# An antibody Fv against a Ruminococcus excisionase-family protein

The starting design was an antibody Fv that sat across two helices, a loop and the adjoining strands of its target, an excisionase-family DNA-binding domain protein from Ruminococcus. The structures described here were computed, and so was every effect on binding: none was measured.

Target sequence: MALTKKSYNKMFKNYPDVVSAKDVAEMVGIGLKKAYRLLRTGEIRAFRCGNTFKAAKIEVIEYIYVRQCAQQKGDDPDKK

Starting design: VH: DVQLVESGGGLVQPGGSRKLSCSASGFTFSSYDMHWVRQAPEKGLEWVAYIIDDGSEQYYADTVKGRFTISRDDPKNTLFLQMTSLRSEDTAMYYCVRVGFGDGSPLLDFWGQGTTLTVSS VL: DIVMTQATSSVPVTPGESVSISCRSSKSYPGNYAFKLLYWFLQRPGQSPQLLIYRGSNRFSGVPDRFSGSGSGTAFTLTISRLEAEDVGVYYCMQTSEDSYTFGAGTKLELK

Backbone model:
């Protein structure tokens, strides 16, 4: 069963509404390099603040949700 | 005016090496991620590599990993692609591409005229 | 890796008509997620590619409103209303993924 977006909102309630790449890495459960790639490629909608990337927490939750739903439709050989 | 001018192409034998250059002007080069994209004769576009604005990370298409190295010299406003172990499949027009950022998305918003590499025996 | 398929390689066109160009992604996501990663480029004869559409439907600066992007699931469409002679060339879709940028093979519009 896929978790709801409301469940993810509760899970991450202690994260600020605007999160850093480090926060993204922690929330998604990935390395910092991969988090920056997701932000730079637009896979997580981001904005630049000077030399850094930031994202709205809801965009990170959307990313987690859509990846969770993709895996639930079938086994995903693409695990990393 | 924004300009990207590629150079360094030409004829190379298989197994050979070549370094492509891209000279940038009309914008703050150090503020932009940069890409190389190639186009083989009678074929479509293929992404080759990108380097982020501070030069600390580079990413490559699987078809070129281990053979190509992207780099940048920001004081000289120049992007490079060092190519080794060249194959006939690497024959293409090579474009230098600037990446802007808007609306949460990378924007491949300016492309140079390209430089042609021909790998032929 | 994602595969982007443009099944039609060439479309003969006449100025003034409306034309649609199709693109399909091999990877499916719920909702409009894949569409938000979609780009369209135009390469006019003898020129470098230029960005037309990003995030599926956003026109890049200076792109006329006769160009529009649409799609759902894995099927995407670029529509050109009231085609002009200068719109001929090869149209490429592209989608970003975590490690790469993947172009379709292109669809050439050429005057009849």
């Amino acid at each position: 069963m896929a978790l709801t977006k409301k469940s993810y909102n509760k899970m991450f309630k202690n994260y600020p509404d605007v999160v850093s790449a480090k926060d993204v890495a922690e929330m998604v459960g990935i390395g910092l390099k991969k988090a920056y790639r997701l932000l730079r490629t637009g896979e997580i909608r981001a904005f630049r603040c000077g030399n850094t990337f930031k994202a709205a927490k809801i965009e990170v939750i959307e990313y987690i949700y859509v990846r969770q739903c993709a895996q639930q439709k079938g086994d995903d050989p693409d695990k990393k | 005016d924004v300009q990207l001018v590629e150079s360094g192409g030409g004829l190379v034998q298989p197994g050979g090496s070549r370094k492509l250059s891209c000279s940038a002007s009309g914008f703050t080069f150090s503020s932009y991620d940069m890409h190389w994209v190639r186009q083989a004769p009678e074929k479509g576009l293929e992404w080759v590599a990108y380097i982020i604005d501070d030069g600390s990370e580079q990413y490559y298409a699987d078809t070129v990993k281990g053979r190509f190295t992207i780099s940048r010299d920001d004081p000289k406003n120049t992007l490079f692609l060092q190519m080794t172990s060249l194959r006939s499949e690497d024959t293409a027009m090579y474009y230098c591409v600037r990446v802007g950022f808007g609306d949460g998305s990378p924007l491949l918003d300016f492309w140079g005229q390209g430089t042609t590499l021909t790998v032929s025996s | 890796d994602i595969v982007m398929t443009q099944a039609t390689s060439s479309v003969p066109v006449t100025p003034g008509e409306s034309v649609s160009i199709s693109c399909r992604s091999s990877k499916s996501y719920p909702g409009n997620y894949a569409f938000k990663l979609l780009y369209w480029f135009l390469q006019r004869p003898g020129q470098s590619p230029q960005l037309l559409i990003y995030r599926g439907s956003n026109r890049f600066s200076g792109v006329p409103d006769r160009f529009s992007g649409s799609g759902s699931g894995t099927a995407f469409t670029l529509t050109i209303s009231r085609l002009e002679a200068e719109d001929v060339g090869v149209y490429y879709c592209m989608q970003t993924s975590e490690d790469s940028y993947t172009f379709g093979a292109g669809t050439k519009l050429e005057l009849k």

Numbering runs sequentially along each chain rather than following an antibody scheme. Binder residues are marked VH or VL, and unmarked residues belong to the target.

VH covered a basic stretch of the target. VH Asp33 and Asp53 formed salt bridges with Arg40, which lay against VH Ile52 and Pro106. VH Asp53 also paired with Arg48, VH Glu57 with Lys33, and VH Asp103 with Arg45, while VH Phe101 rested on Ala46, Arg48 and Phe53. VL hydrogen-bonded to the backbone at Thr41 and Glu43, paired VL Asp99 with Arg37, and laid CDR-L1 along the helix bearing Val66 and Arg67.

Each mutant was built from the best design so far, the incumbent, and compared with it.

## The target's arginines and the side chains around them

With VH Y59H/VL R55G, predicted binding was sharply reduced. VH Tyr59, in CDR-H2, had lain against the target's Arg37. VL Arg55, in CDR-L2, had touched Arg45 despite their shared positive charge. Removing such a pairing can look attractive, but glycine also gives up the whole side chain's surface, and histidine offers a smaller ring than tyrosine. The mutant could not be placed reliably on the target, so neither mutation could be singled out.

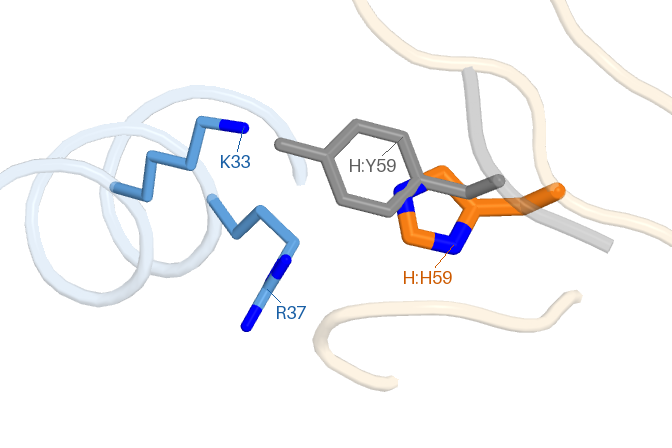
VH Y59H is shown near the target's Lys33 and Arg37, with the old side chain gray, the new one orange and target residues blue. These views use one predicted model apiece and draw its polar contacts as dashes; some don't hold up in repeat predictions, and the text doesn't count them.

VH D103N/VL S28F left predicted binding essentially unchanged and was not kept. In CDR-H3, VH Asp103 had held the target's Arg45 through a salt bridge and a backbone hydrogen bond. Asparagine, similar in shape but neutral, still hydrogen-bonded to it. VL Ser28 had only grazed Ala70, and the phenylalanine found no lasting partner. A neutral polar group may therefore be enough opposite Arg45.

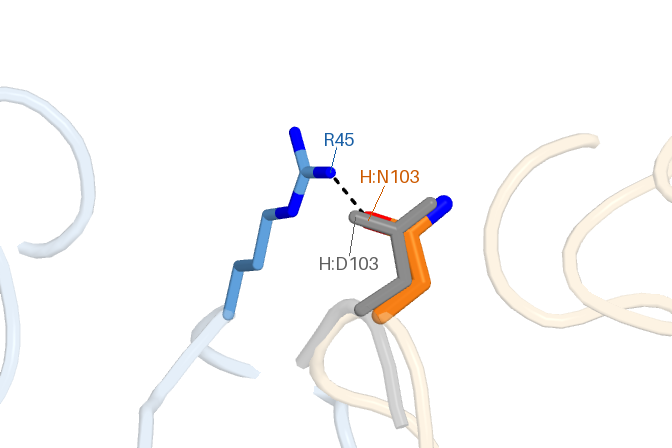
VH D103N is shown beside the target's Arg45.

The mutant VH I52L/F101L was far less likely to bind, by the model. VH Ile52 had supported the target's Arg40, and VH Phe101 had spread over Ala46, Arg48 and Phe53. Both replacements stayed hydrophobic, but one moved a branch point and the other gave up a flat ring. No trustworthy complex emerged. Shape may matter here as well as hydrophobicity, although the pair did not reveal which position was responsible.

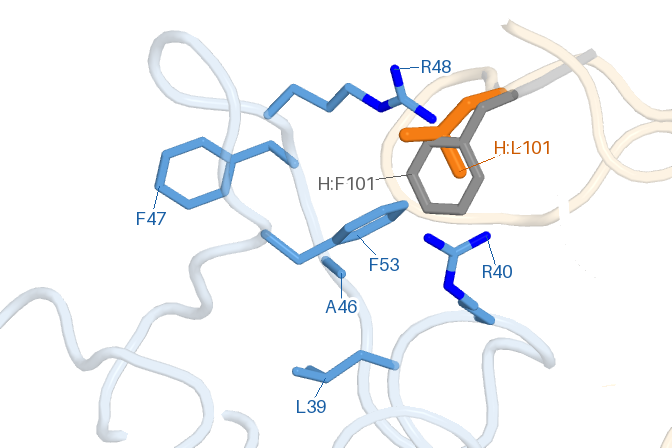
VH F101L is shown among the target's Leu39, Arg40, Ala46, Phe47, Arg48 and Phe53.

VH Y50W/I52V improved predicted binding and became the incumbent. VH Tyr50, in CDR-H2, had scarcely reached the target's Arg37 and Thr41, whereas tryptophan settled against Arg40 and Thr41. The smaller VH Val52 kept the contact with Arg40, though VL Tyr29 lost touch with Ala70. A broad indole is a good partner for arginine's long chain and flat charged tip, and valine may have left room for it. Neither mutation was tested alone.

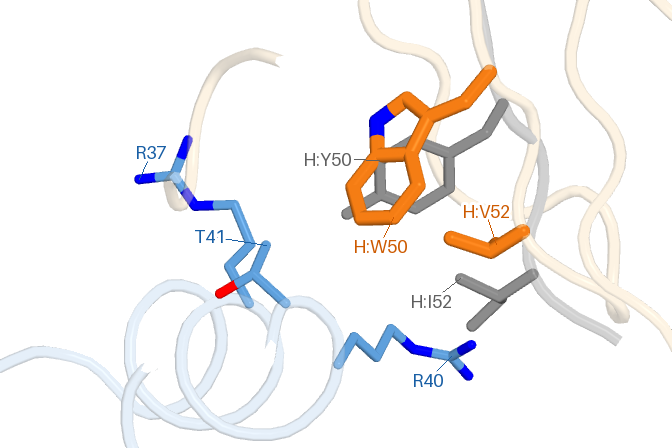
VH Y50W/I52V is shown with the target's Arg37, Arg40 and Thr41.

## The loop from Gly42 to Ala46 and its neighbors

Predicted binding held about level with VL Y33D, so the incumbent stayed. VL Tyr33, in CDR-L1, had hydrogen-bonded to the backbone of the target's Glu43 and leaned on Glu43 and Val66. Aspartate exchanged these contacts for a salt bridge with Arg67. Nearby, VL Pro30 reached Arg67 and VL Leu37 reached Gly42, while VL Tyr29 left Val66. The gains and losses apparently balanced.

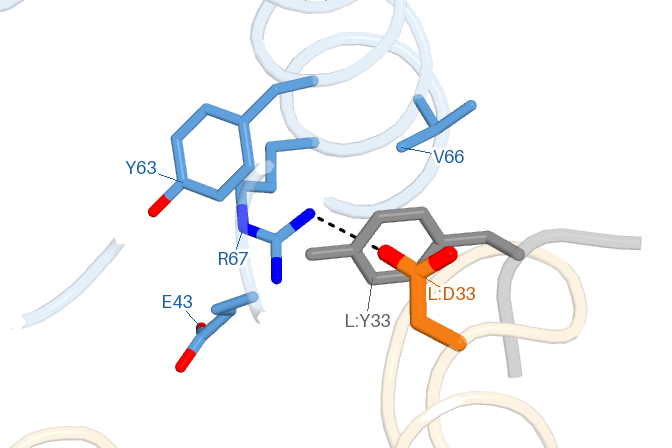
VL Y33D is shown with the target's Glu43, Tyr63, Val66 and Arg67.

VH P106Y caused a large drop in predicted binding. VH Pro106 had fitted against the target's Arg40 and Thr41, at the end of the helix leading into the loop. With tyrosine there, the model found no dependable arrangement. Proline is compact and restricts its own backbone, so the mutation may have crowded the interface, loosened CDR-H3, or both.

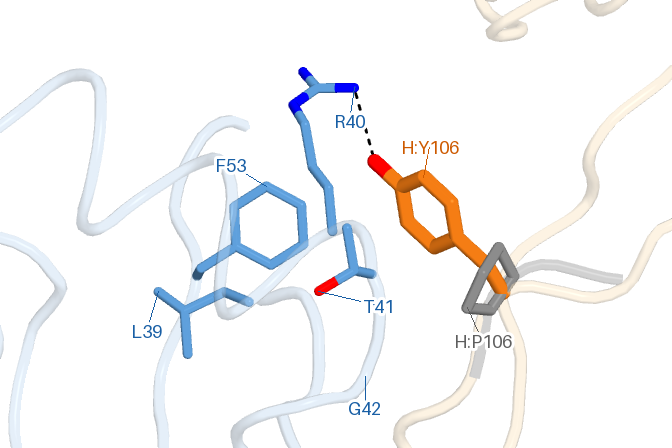
VH P106Y is shown with the target's Leu39, Arg40, Thr41, Gly42 and Phe53.

By the model, VH F101N/D103Y was much less likely to bind. In the incumbent, VH Phe101 touched the target's Arg40 as well as Ala46, Arg48 and Phe53, and VH Asp103 paired with Arg45. The mutant put a small polar amide in place of the ring and a bulky ring in place of the acid. Either could have upset CDR-H3, and the predicted complex was too uncertain to tell them apart.

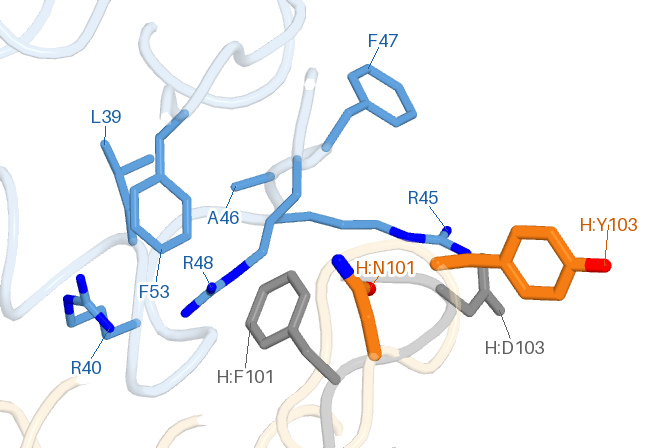
VH F101N/D103Y is shown with target residues including Arg40, Arg45, Ala46, Arg48 and Phe53.

Predicted binding fell steeply with VH G104I/VL Y29H. VH Gly104, in CDR-H3, had made a backbone-to-backbone hydrogen bond with the target's Ala46, and VL Tyr29 had rested against Val66 and Pro77. A branched side chain could obstruct such a close approach of two backbones, while histidine would cover less of the target than tyrosine. These remained conjectures, since the mutant had no reliable placement.

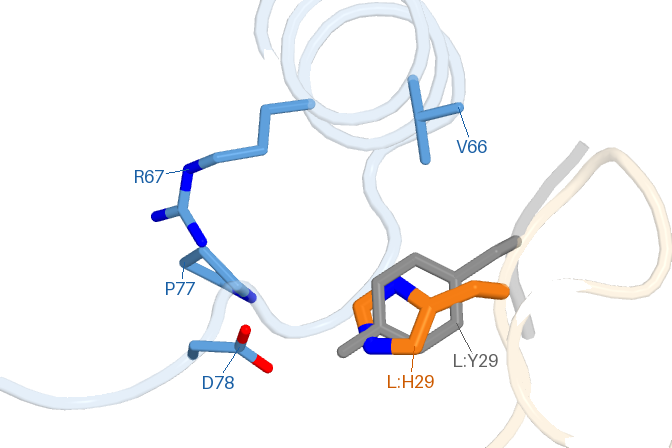
VL Y29H is shown near the target's Val66, Arg67, Pro77 and Asp78.

VH G104H on its own reduced predicted binding. The histidine lay against the target's Arg45 and still hydrogen-bonded to the backbone of Ala46, and VH Phe101 picked up Phe47. However, the salt bridges from VH Asp103 to Arg45 and from VH Glu57 to Lys33 disappeared, as did the contact of VH Pro106 with Arg40. Making room for a side chain at this position seems to have disturbed the fit well beyond it.

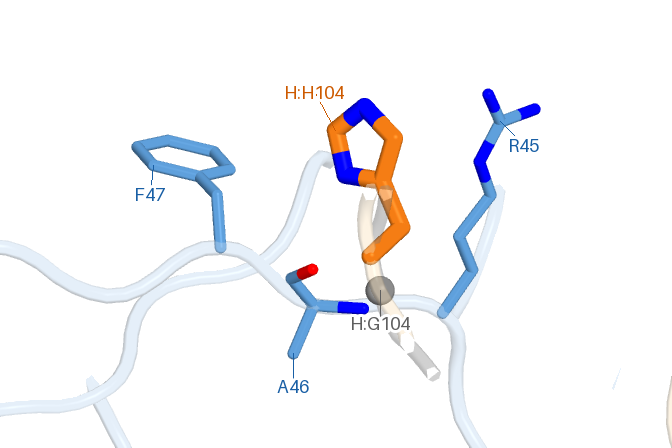
VH G104H is shown with the target's Arg45, Ala46 and Phe47.

## The helix from Lys33 to Thr41

The model rated VH E57H/VL L37F less likely to bind. VH His57 touched the target's Lys33 and Tyr36 but lacked the salt bridge that glutamate had made with Lys33. VL Phe37 added Gly42 to leucine's contact with Glu43, while VL Tyr33 stopped leaning on Glu43. VH Trp50 also reached Arg37, and VH Gln58 and Tyr59 gained hydrogen bonds to Lys33. These additions evidently did not make up for what was lost. The missing charge pair is one plausible cause, and crowding by the new VL ring is another.

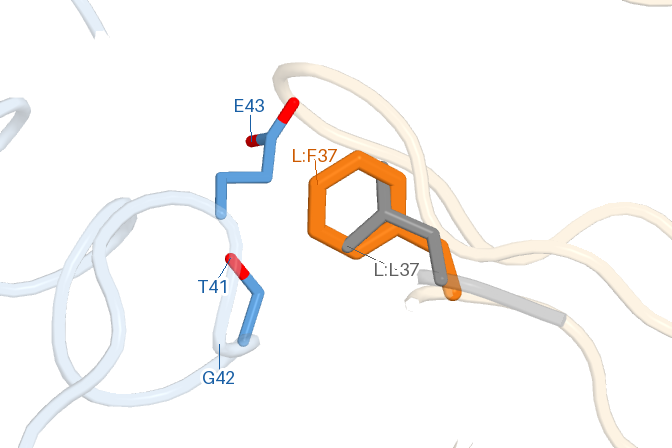
VL L37F is shown beside the target's Thr41, Gly42 and Glu43.

VL D99Q/Y101F was more likely to bind, by the model, and took over as the incumbent. In CDR-L3, VL Asp99 had by then only a faint contact with the target's Arg37. Glutamine lay along that arginine and made a backbone hydrogen bond with it. VL Phe101 merely brushed Thr41, as the tyrosine had. The Fv also shifted on the target, bringing VL Tyr29 back to Ala70 and VL Pro30 onto Tyr65. The benefit may have come from this reseating as much as from any local contact.

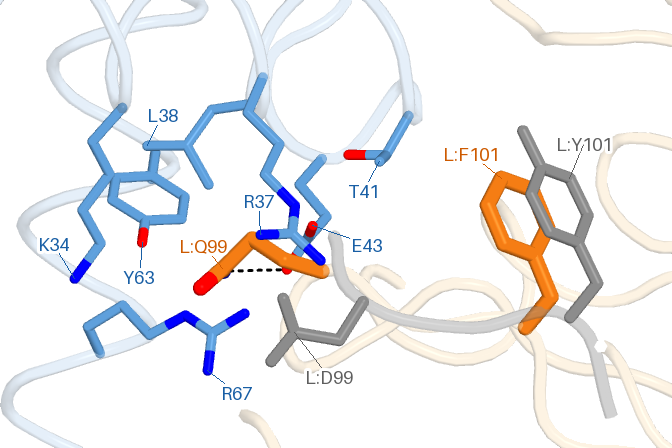
VL D99Q/Y101F is shown with target residues including Arg37, Thr41 and Glu43.

## CDR-L1 on the target's helices and CDR-H3 on its strands

Predicted binding improved with VL G31D, which was carried forward. VL Gly31 had made no consistent contact. Aspartate reached the target's Lys5 and formed a salt bridge, extending the interface to another helix. It also sat against Glu62, a like charge, so the attraction to the lysine presumably outweighed that repulsion.

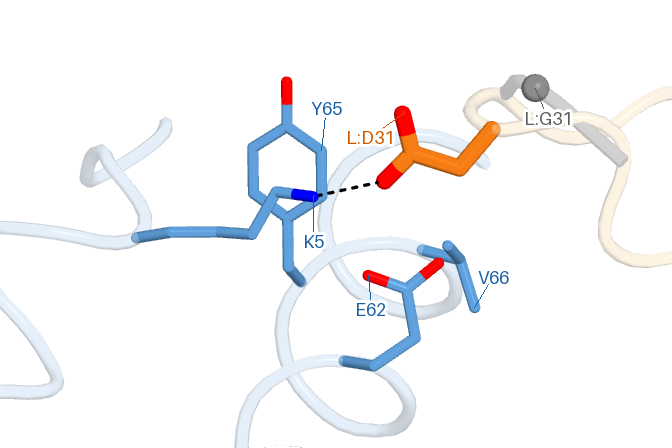
VL G31D is shown with the target's Lys5, Glu62, Tyr65 and Val66.

VH F101W/VL Q99D made little difference to predicted binding and was set aside. VH Trp101 kept phenylalanine's contacts with the target's Arg40, Arg48 and Phe53, though not Ala46, suggesting that another aromatic ring could serve. VL Gln99 had hardly touched Arg37 in this incumbent, and the restored aspartate lay against it with a backbone hydrogen bond. That contact was thus not particular to glutamine, a reason for caution in crediting VL D99Q with the earlier gain.

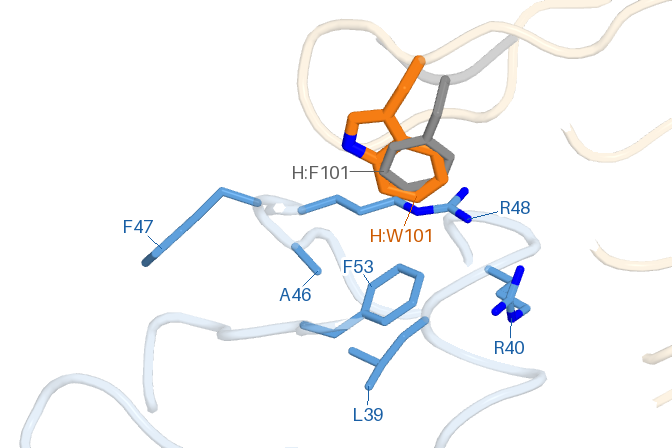
VH F101W is shown among the target's Leu39, Arg40, Ala46, Phe47, Arg48 and Phe53.

Made alone, VH F101L reduced predicted binding. Leucine retained only the target's Arg48, losing Arg40, Ala46 and Phe53. This isolated the cost of the mutation and suggested that a broad, flat side chain is needed to span the space between helix and strands. That reading also fits the tolerated tryptophan and the earlier losses with leucine or asparagine here.

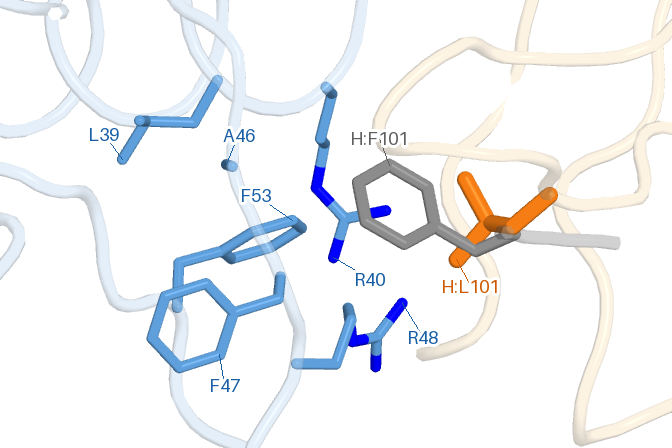
VH F101L is shown with the target's Leu39, Arg40, Ala46, Phe47, Arg48 and Phe53.

VH G104V/VL P30T was far less likely to bind, by the model. VH Val104 touched the target's Arg45 but lost glycine's backbone bond to Ala46. VH Asp103 again lost its salt bridge with Arg45, and VH Phe101 left Arg40. VL Pro30 had covered Tyr65, Val66 and Cys69, of which threonine kept only Cys69. A new salt bridge from VL Lys36 to Glu62 and a hydrogen bond from VL Arg55 to the Gly42 backbone did not compensate. Both mutations plausibly contributed.

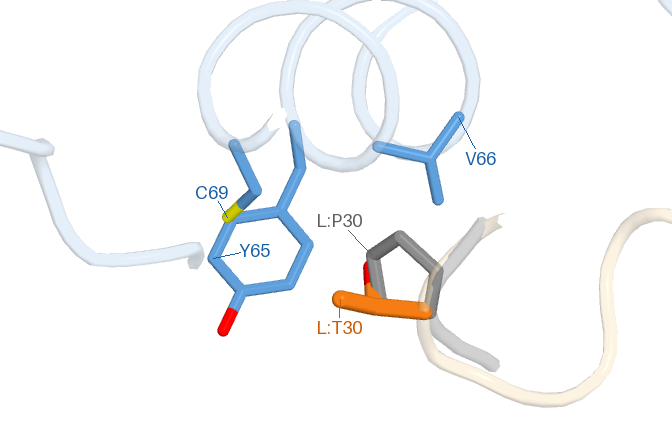
VL P30T is shown against the target's Tyr65, Val66 and Cys69.

## The whole interface

The best design carried VH Y50W/I52V and VL G31D/D99Q/Y101F. It was far more likely to bind than the starting design, by the model, and its interface was predicted with confidence.

Final design: VH: DVQLVESGGGLVQPGGSRKLSCSASGFTFSSYDMHWVRQAPEKGLEWVAWIVDDGSEQYYADTVKGRFTISRDDPKNTLFLQMTSLRSEDTAMYYCVRVGFGDGSPLLDFWGQGTTLTVSS VL: DIVMTQATSSVPVTPGESVSISCRSSKSYPDNYAFKLLYWFLQRPGQSPQLLIYRGSNRFSGVPDRFSGSGSGTAFTLTISRLEAEDVGVYYCMQTSEQSFTFGAGTKLELK

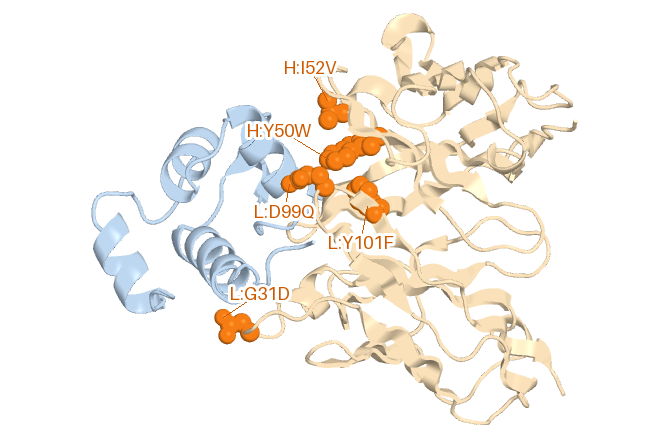
The final complex is shown with the target pale blue, the binder pale orange and the side chains that differ from the start as orange spheres.

The predictions favor a binder built around the target's Arg40, with acids at VH 33 and 53, tryptophan and valine together at VH 50 and 52, and proline at VH 106. They favor an aromatic ring at VH 101 reaching Arg48 and Phe53, and glycine at VH 104 against the backbone of Ala46. Arg45 appears to accept aspartate or asparagine at VH 103. At the edges, they favor an acid at VL 31 for Lys5 and, less certainly, glutamate at VH 57 for Lys33, with VL Tyr29 and Pro30 along the Val66 helix. Glutamine at VL 99 and phenylalanine at VL 101 helped as a pair, for reasons the contacts left unclear.

The predictions argue against adding a side chain at VH 104, putting bulk at VH 106 or removing the ring at VH 101. They also give no support to trading established contacts for new ones, or to stripping out a residue merely because it sits near a like charge.